Side-chain replacements in a minibinder against bacterial ribosomal large subunit pseudouridine synthase C

A leucine near the end of a helix marks the site considered here on ribosomal large subunit pseudouridine synthase C, a bacterial enzyme that converts uridines in ribosomal RNA to pseudouridine. Nothing was measured in a laboratory: all structures and outcomes were computed.

Target sequence: MAERNKPQIEVLYEDDHLLAVNKPAGVVSVPAPHIQDFKTLQGQIRTWALTEGKPYKPYLLNRLDRDTSGVLLLGKYPRDREALEGIFQDSRTQKTYLAMVKWVPKQAEGSIKIPLEARTGNIKVPAVTHYKILKKIAHASILEVRIETGRRHQIRKHLAAIGHPLVLDREYGDRTFNNQYQRRNKGKGRFFLHSWKTRFFHPFLKKELEIEAPVDY

Starting binder: MEEELRRFVEESLSWYAEVYEAYLRKHPGASEEEKERQLRFMIELFREDVEEFEEELRRRRRRR

Structure prediction before any mutation:
Amino acid sequence: MAERNKPQIEVLYEDDHLLAVNKPAGVVSVPAPHIQDFKTLQGQIRTWALTEGKPYKPYLLNRLDRDTSGVLLLGKYPRDREALEGIFQDSRTQKTYLAMVKWVPKQAEGSIKIPLEARTGNIKVPAVTHYKILKKIAHASILEVRIETGRRHQIRKHLAAIGHPLVLDREYGDRTFNNQYQRRNKGKGRFFLHSWKTRFFHPFLKKELEIEAPVDY
Amino acid sequence: MEEELRRFVEESLSWYAEVYEAYLRKHPGASEEEKERQLRFMIELFREDVEEFEEELRRRRRRR
């Protein structure tokens, strides 16, 4: 069904400068060594835009991990790039996620301020993650997670560090717990981390917007 | 290489042709001007793709 030239893109928002889509889990955001452009979400969105007759070549303003789903923002025109890239450098931008974690944290809400390794260099840099319990399930819980910083794998690392890693996270998770979970749930092999809402100041509309990627949790 | 470039050009051209046909199927009421504008835009993008690939090939030769 999802052929190379017939992508299915869920558009969450569109105006003259900006496009927001709901990224599915399991798709890488941008090209990497040995990953062809048409297989990435950016490539799929560009194919979609051409097929729709759009006069622009979309480009990502932010990224999500392959297995993370939810809100991604894109710019349309090169002349807008600098202003739009400022969105994710603005401290007023709020990114809220949903995460399914092992067990239930003892506190109904909390903050995790453990420094994390910088992408380059061997130093640790500030990182802040806030969480709030939304729903309790057998042996797990759904958290609302808000981040002030966007360090690599920040949510996954922080939740693991407080003893509540994402269910089915193969890198930072609990192998024994995940094996039991997979047996109960017929072998689904992917964690749940969803970029649920992104609130930001729109530099061209001159107002605050909030883009939501709806999901049942 | 010349063979890598030729293959890239052939595959890219085939892909853009398929995408243009998909555009036409989705927009049966498009005017001739609209169709020409979209085609010219795709030609521009094709040229950009070829230029980027040529630059990548030049980088590979320098590392060799």

The 64-residue binder laid two helices around the target's Leu50, which was flanked by Thr47, Thr51 and a loop running from Gly53 to Lys57. The target's Arg4 and Asn5 lay beside the binder's first helix. Each trial modified the best design so far, called the template, and was compared with it. Replaced residues always belong to the binder.

Trial 1 made Phe41→Met in the second helix, where the ring had rested against the target's Leu50, Pro55 and Tyr56. The variant was far less likely to bind, by the model, and could not be placed reliably. A flexible chain probably filled this hydrophobic patch less well than a flat ring.

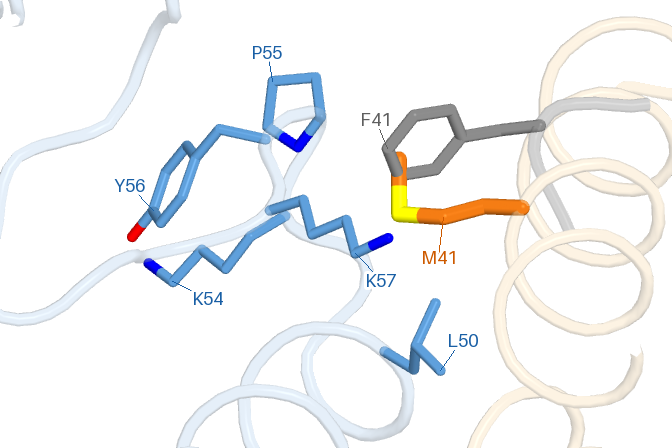
Phe41→Met beside target Leu50, Pro55 and Tyr56, with the old side chain gray, the new one orange and target residues blue. In every panel, a dashed line is a polar contact in that particular model; only those that persist from model to model count as bonds in the text.

Trial 2 combined His27→Phe + Glu48→Lys. His27, in the loop between the helices, had hydrogen-bonded to the target backbone at Thr51 and Glu52, while Glu48 had grazed target Lys57. Predicted binding was reduced. Phe27 leaned on target Glu52 but could not form those bonds, and Lys48 found no lasting partner. Either change may have contributed.

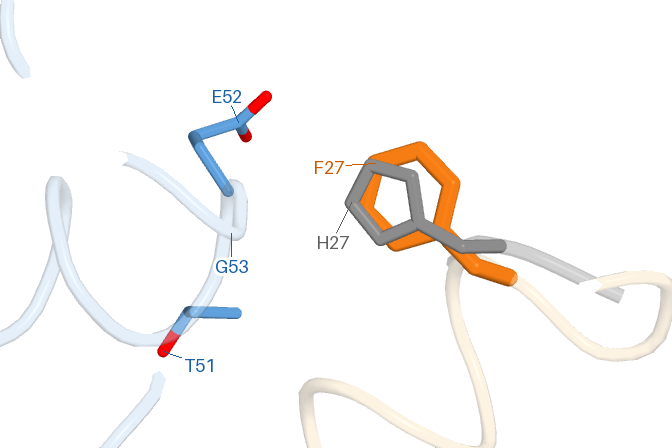
His27→Phe near target Thr51, Glu52 and Gly53.

Trial 3 paired Ser12→Gln + His27→Asn, altering a serine with no stable target contact and the same backbone-bonding histidine. This design came out ahead in the prediction and became the template. Asn27 kept only the bond to the backbone of target Thr51, and Gln12 stayed clear of the target. A compact amide may suit that helix end, although neither replacement was tested alone.

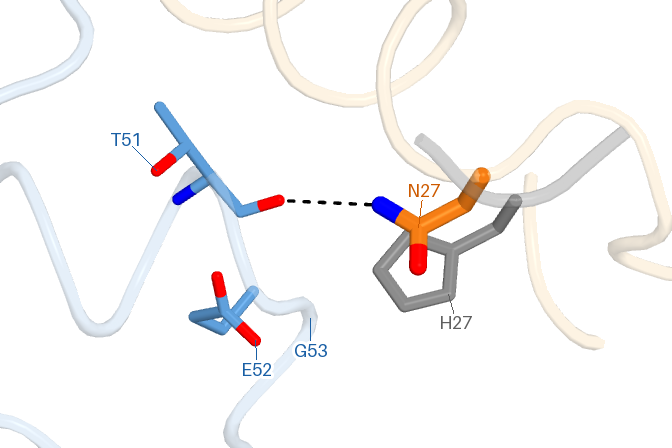
His27→Asn beside target Thr51, Glu52 and Gly53.

In trial 4, Asn27→Ile + Phe41→Leu replaced that amide and the ring lying on target Leu50, Pro55 and Tyr56. The result was a much poorer predicted binder. Ile27 lost the hydrogen bond, Leu41 reached only Leu50, and the binder shifted, bringing its first helix against target Arg4 and Phe38. These new contacts apparently could not offset the losses.

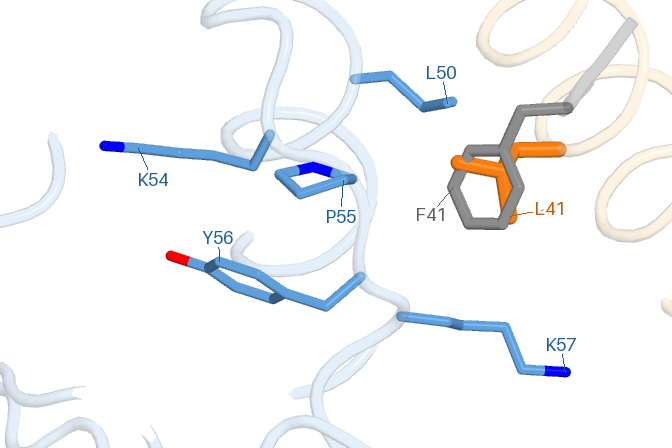
Phe41→Leu with target Leu50, Pro55 and Tyr56.

Trial 5 introduced Ala22→Thr + Tyr23→Trp. Ala22 had lightly brushed target Asn5 and Thr51, and Tyr23 had lain against Thr51 and Gly53. The pair was predicted to destabilize the complex severely, and no dependable binding mode emerged. Enlarging both neighbors may have crowded the end of the target helix.

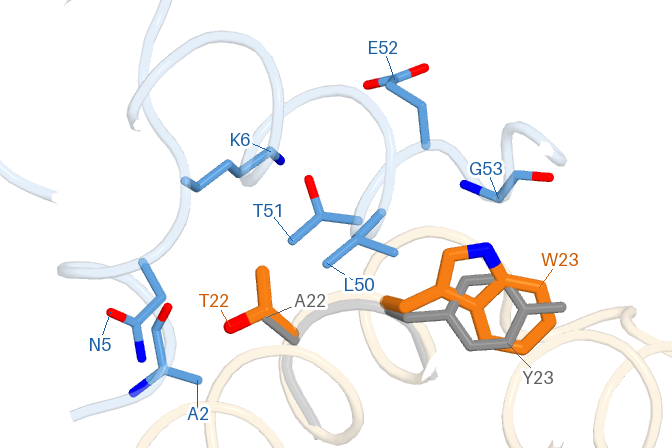
Ala22→Thr + Tyr23→Trp, overlaid on the template's pose, near target Asn5, Thr51 and Gly53.

Trial 6 tested Gln38→Asp + Phe41→Ile. Gln38 had hydrogen-bonded to the backbone of target Leu50 and touched Gly53, next to the patch covered by Phe41. The variant fell far behind in the prediction, with its position on the target uncertain. Aspartate cannot donate a hydrogen bond to a backbone carbonyl and isoleucine lacks the ring's broad face, so both were plausible causes.

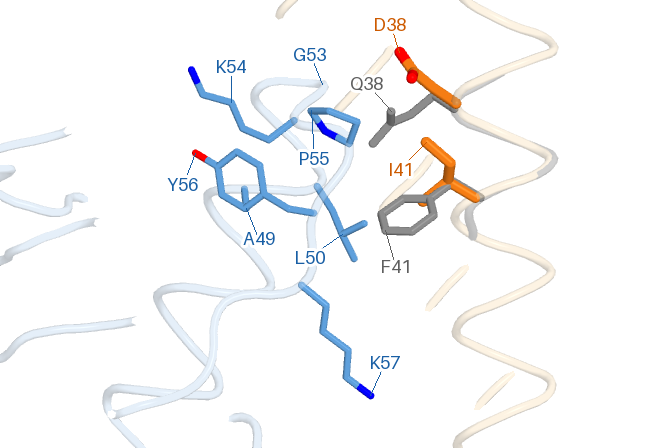
Gln38→Asp + Phe41→Ile, overlaid on the template's pose, near target Leu50, Gly53, Pro55 and Tyr56.

Trial 7 made Asn27→Gln + Leu45→Tyr, changing the partner of the target's Thr51 backbone and a leucine touching target Leu50 and Lys57. Binding became less likely, by the model. Yet Gln27 kept its hydrogen bond, and Tyr45 added contact with target Arg46 and a bond to the Tyr56 backbone. The contacts did not explain the decline.

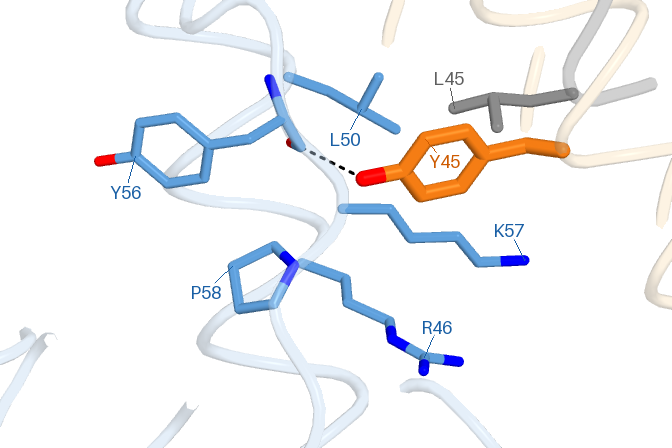
Leu45→Tyr among target Arg46, Leu50, Tyr56 and Lys57.

Trial 8 made Trp15→Tyr in the first helix, where the indole had covered target Thr47 and Leu50. This gave a better predicted binder, which was adopted as the template. Tyr15 both lay against Thr47 and hydrogen-bonded to it, and binder Ala22 settled onto target Asn5. The phenol probably matched threonine well by offering a nonpolar face together with a hydroxyl.

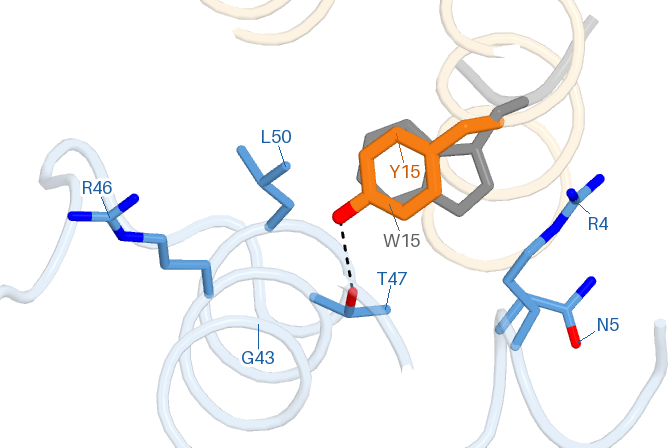
Trp15→Tyr beside target Thr47 and Leu50.

Trial 9 combined Ser14→Tyr + Phe41→Met. Ser14 had only skimmed target Arg4, whereas Phe41 still spanned Leu50, Pro55 and Tyr56. The design came out behind in the prediction. Tyr14 made no lasting contact, Met41 held Pro55 and Tyr56 but lost Leu50, and the binder slid toward target Gln36 and Phe38. Methionine again seemed an incomplete substitute, although the drop was smaller than in trial 1, which had a different template and lacked Tyr14.

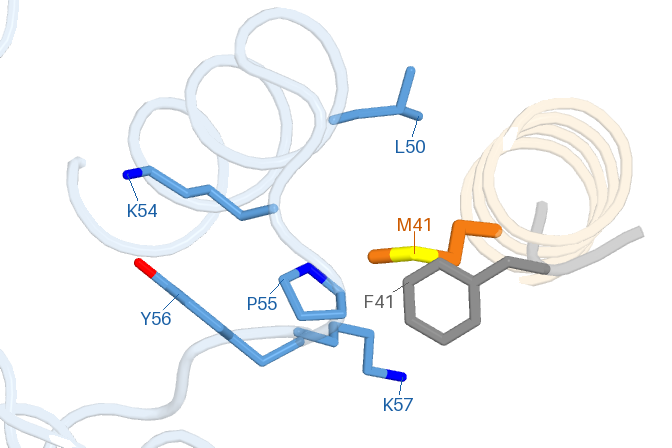
Phe41→Met with target Leu50, Pro55 and Tyr56.

Trial 10 replaced the same ring by itself, with Phe41→Val. Predicted binding was sharply reduced. Val41 scarcely reached target Leu50 and left Pro55 and Tyr56 behind, suggesting that hydrophobicity without reach was insufficient here.

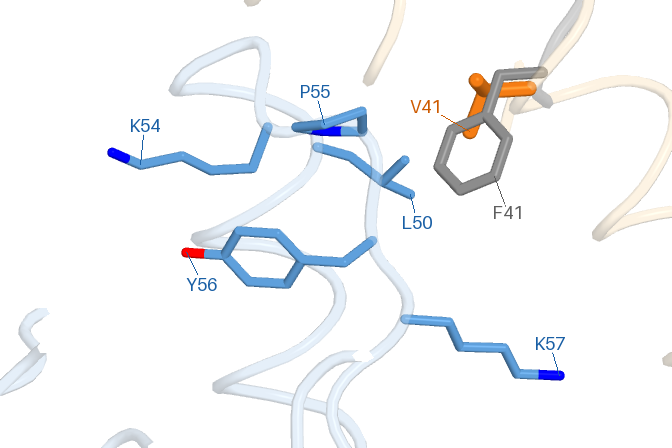
Phe41→Val facing target Leu50, Pro55 and Tyr56.

Trial 11 made Tyr15→Glu + Arg25→Pro, exchanging the tyrosine bonded to target Thr47 and an arginine in glancing contact with Asn5. The model found binding far less likely and gave no trustworthy placement. Glutamate removed the aromatic face, and proline may have disturbed the end of the first helix.

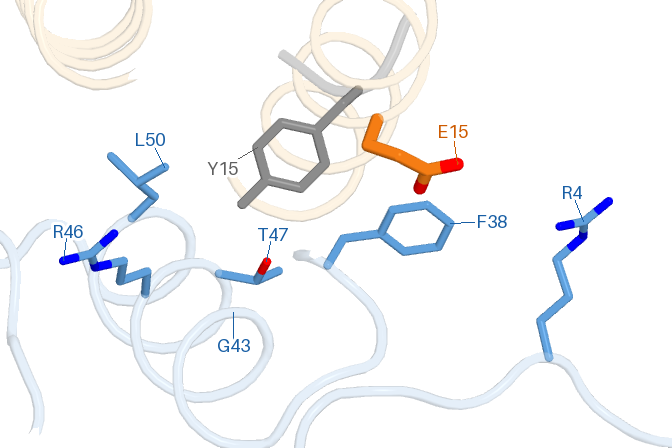
Tyr15→Glu near target Arg4, Arg46, Thr47 and Leu50.

In trial 12, Gln38→Trp + Leu45→Arg altered the residue bonded to the target's Leu50 backbone and the leucine against Leu50 and Lys57. Together they were predicted to destabilize the complex greatly, leaving its arrangement unresolved. Tryptophan was perhaps too bulky beside target Gly53, while arginine would have brought positive charge close to Lys57.

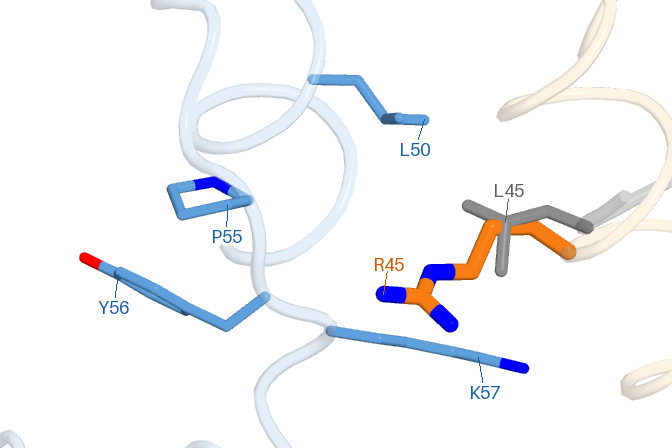
Leu45→Arg near target Leu50 and Lys57.

Trial 13 paired Leu45→Phe + Glu52→Arg. Leu45 had touched target Leu50 and Lys57, and the binder's Glu52 had sat at the fringe of that lysine. This was a far poorer predicted binder. Phe45 kept the leucine's partners, but Arg52 lay near target Arg46 and Lys57, and binder Asp49 approached target Asp37. Repulsion between like charges was a likely factor, though the larger ring could not be excluded.

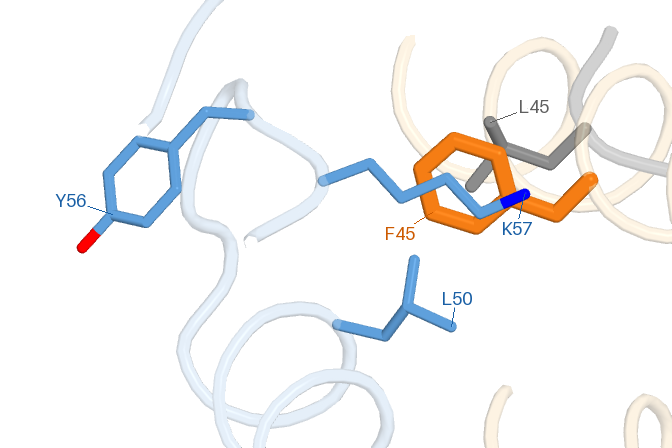
Leu45→Phe beside target Leu50, Tyr56 and Lys57.

Trial 14 tested Glu11→Ala + Glu18→Pro. Glu11 had no regular partner on the target, while Glu18 had formed a salt bridge with Arg4. Predicted binding was essentially unchanged, and the template was retained. Pro18 merely grazed target Asn5, and binder Ala22 lost its contact there. The salt bridge thus appeared dispensable, perhaps because it lay at the exposed rim.

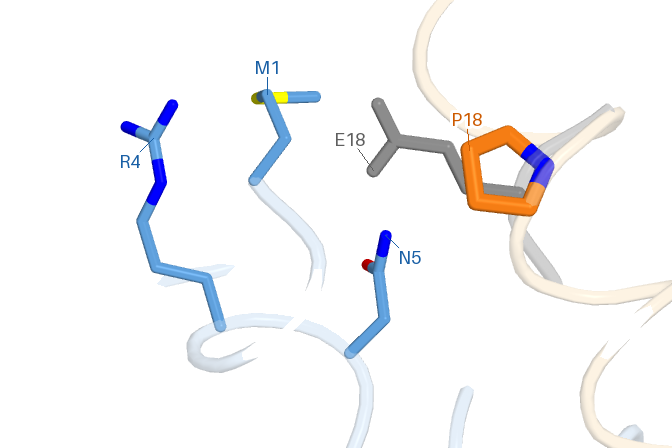
Glu18→Pro near target Arg4 and Asn5.

Trial 15 introduced Phe41→Pro + Met42→Phe at neighboring positions that had both contacted target Leu50. The variant finished far behind in the prediction and had no credible docked position. Proline removed the aromatic ring and probably distorted the helix, which a phenylalanine one position along apparently could not repair.

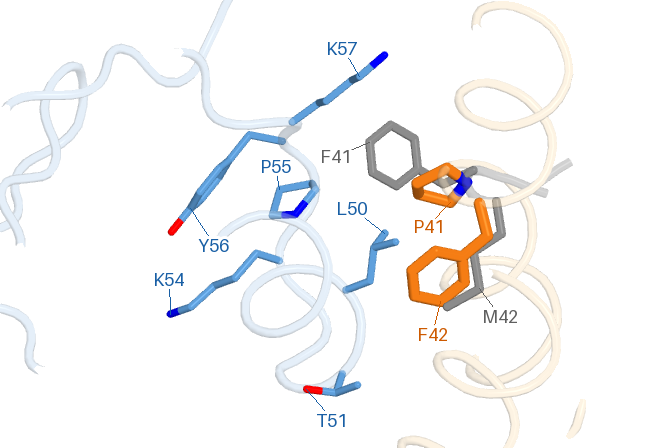
Phe41→Pro + Met42→Phe, overlaid on the template's pose, near target Leu50, Pro55 and Tyr56.

Trial 16 made Tyr23→Gln + Gln38→Val. Both original residues had touched target Gly53, with Tyr23 also on Thr51 and Gln38 bonded to the Leu50 backbone. Predicted binding dropped steeply. The binder adopted a different pose, in which Gln23 bonded to the Gly53 backbone and touched Pro55 while Val38 lost the target. The original pair may have fixed the binder's orientation at the helix end.

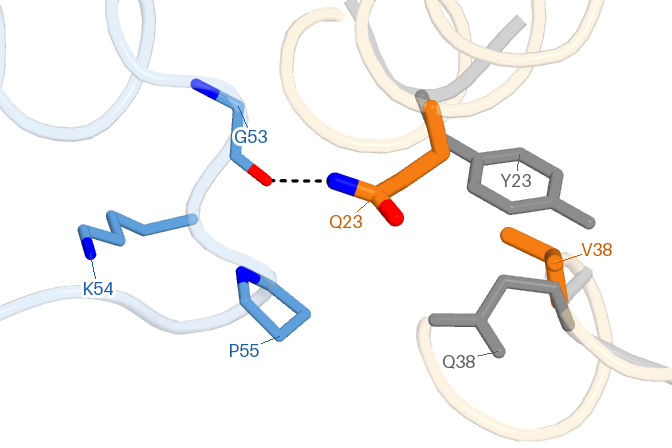
Tyr23→Gln + Gln38→Val, with the template overlaid on the new pose, near target Gly53, Lys54 and Pro55.

Trial 17 combined Val19→Thr + Arg40→Ala. Val19 had rested on target Leu50, and Arg40 had made no consistent target contact. Predicted binding was improved, and both replacements were kept. Thr19 stayed on Leu50 and added a hydrogen bond to target Asn5, which binder Ala22 no longer pressed against. Threonine's valine-like shape and extra hydroxyl plausibly suited this boundary between nonpolar and polar surface, but a contribution from Ala40 remained possible.

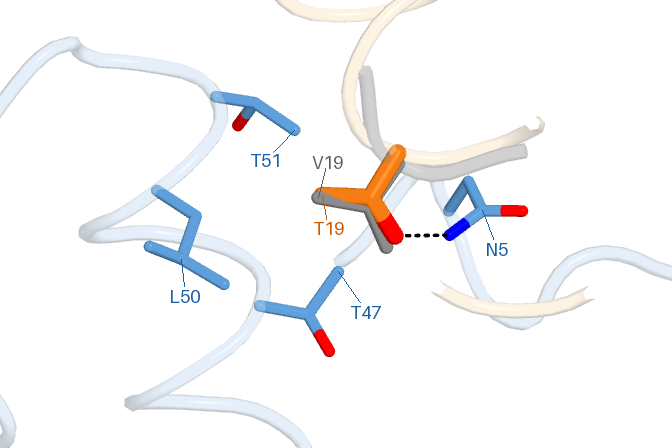
Val19→Thr between target Asn5 and Leu50.

That design was the best overall, carrying Ser12→Gln + Trp15→Tyr + Val19→Thr + His27→Asn + Arg40→Ala. It was a far better predicted binder than the starting design, with a confidently modelled interface.

Final binder: MEEELRRFVEEQLSYYAETYEAYLRKNPGASEEEKERQLAFMIELFREDVEEFEEELRRRRRRR

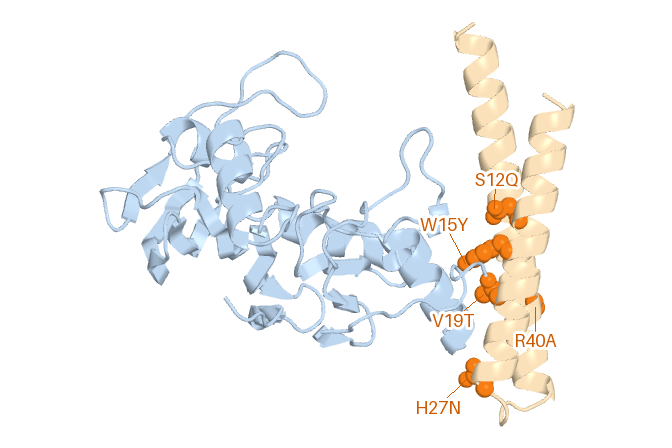
The final complex, with the target pale blue, the binder pale orange and side chains that differ from the start as orange spheres.

The predictions favored a binder that enclosed the target's Leu50 with Tyr16, Thr19, Phe41, Met42 and Leu45. The clearest preference was for phenylalanine at binder position 41, bridging target Leu50, Pro55 and Tyr56, since every design with a nonaromatic residue there fell behind. Tyrosine at position 15, bonded to target Thr47, was the only gain traced to a single replacement.

On evidence from paired replacements, the model also favored threonine at position 19 facing target Asn5, tyrosine at 23 over Thr51 and Gly53, and the amides Asn27 and Gln38 bonding to the backbone at the end of the target helix. The salt bridge to target Arg4 seemed optional. The same evidence argued against bulkier residues at binder position 45, nonpolar residues at 27 or 38, and added positive charge near the target's Arg46 and Lys57.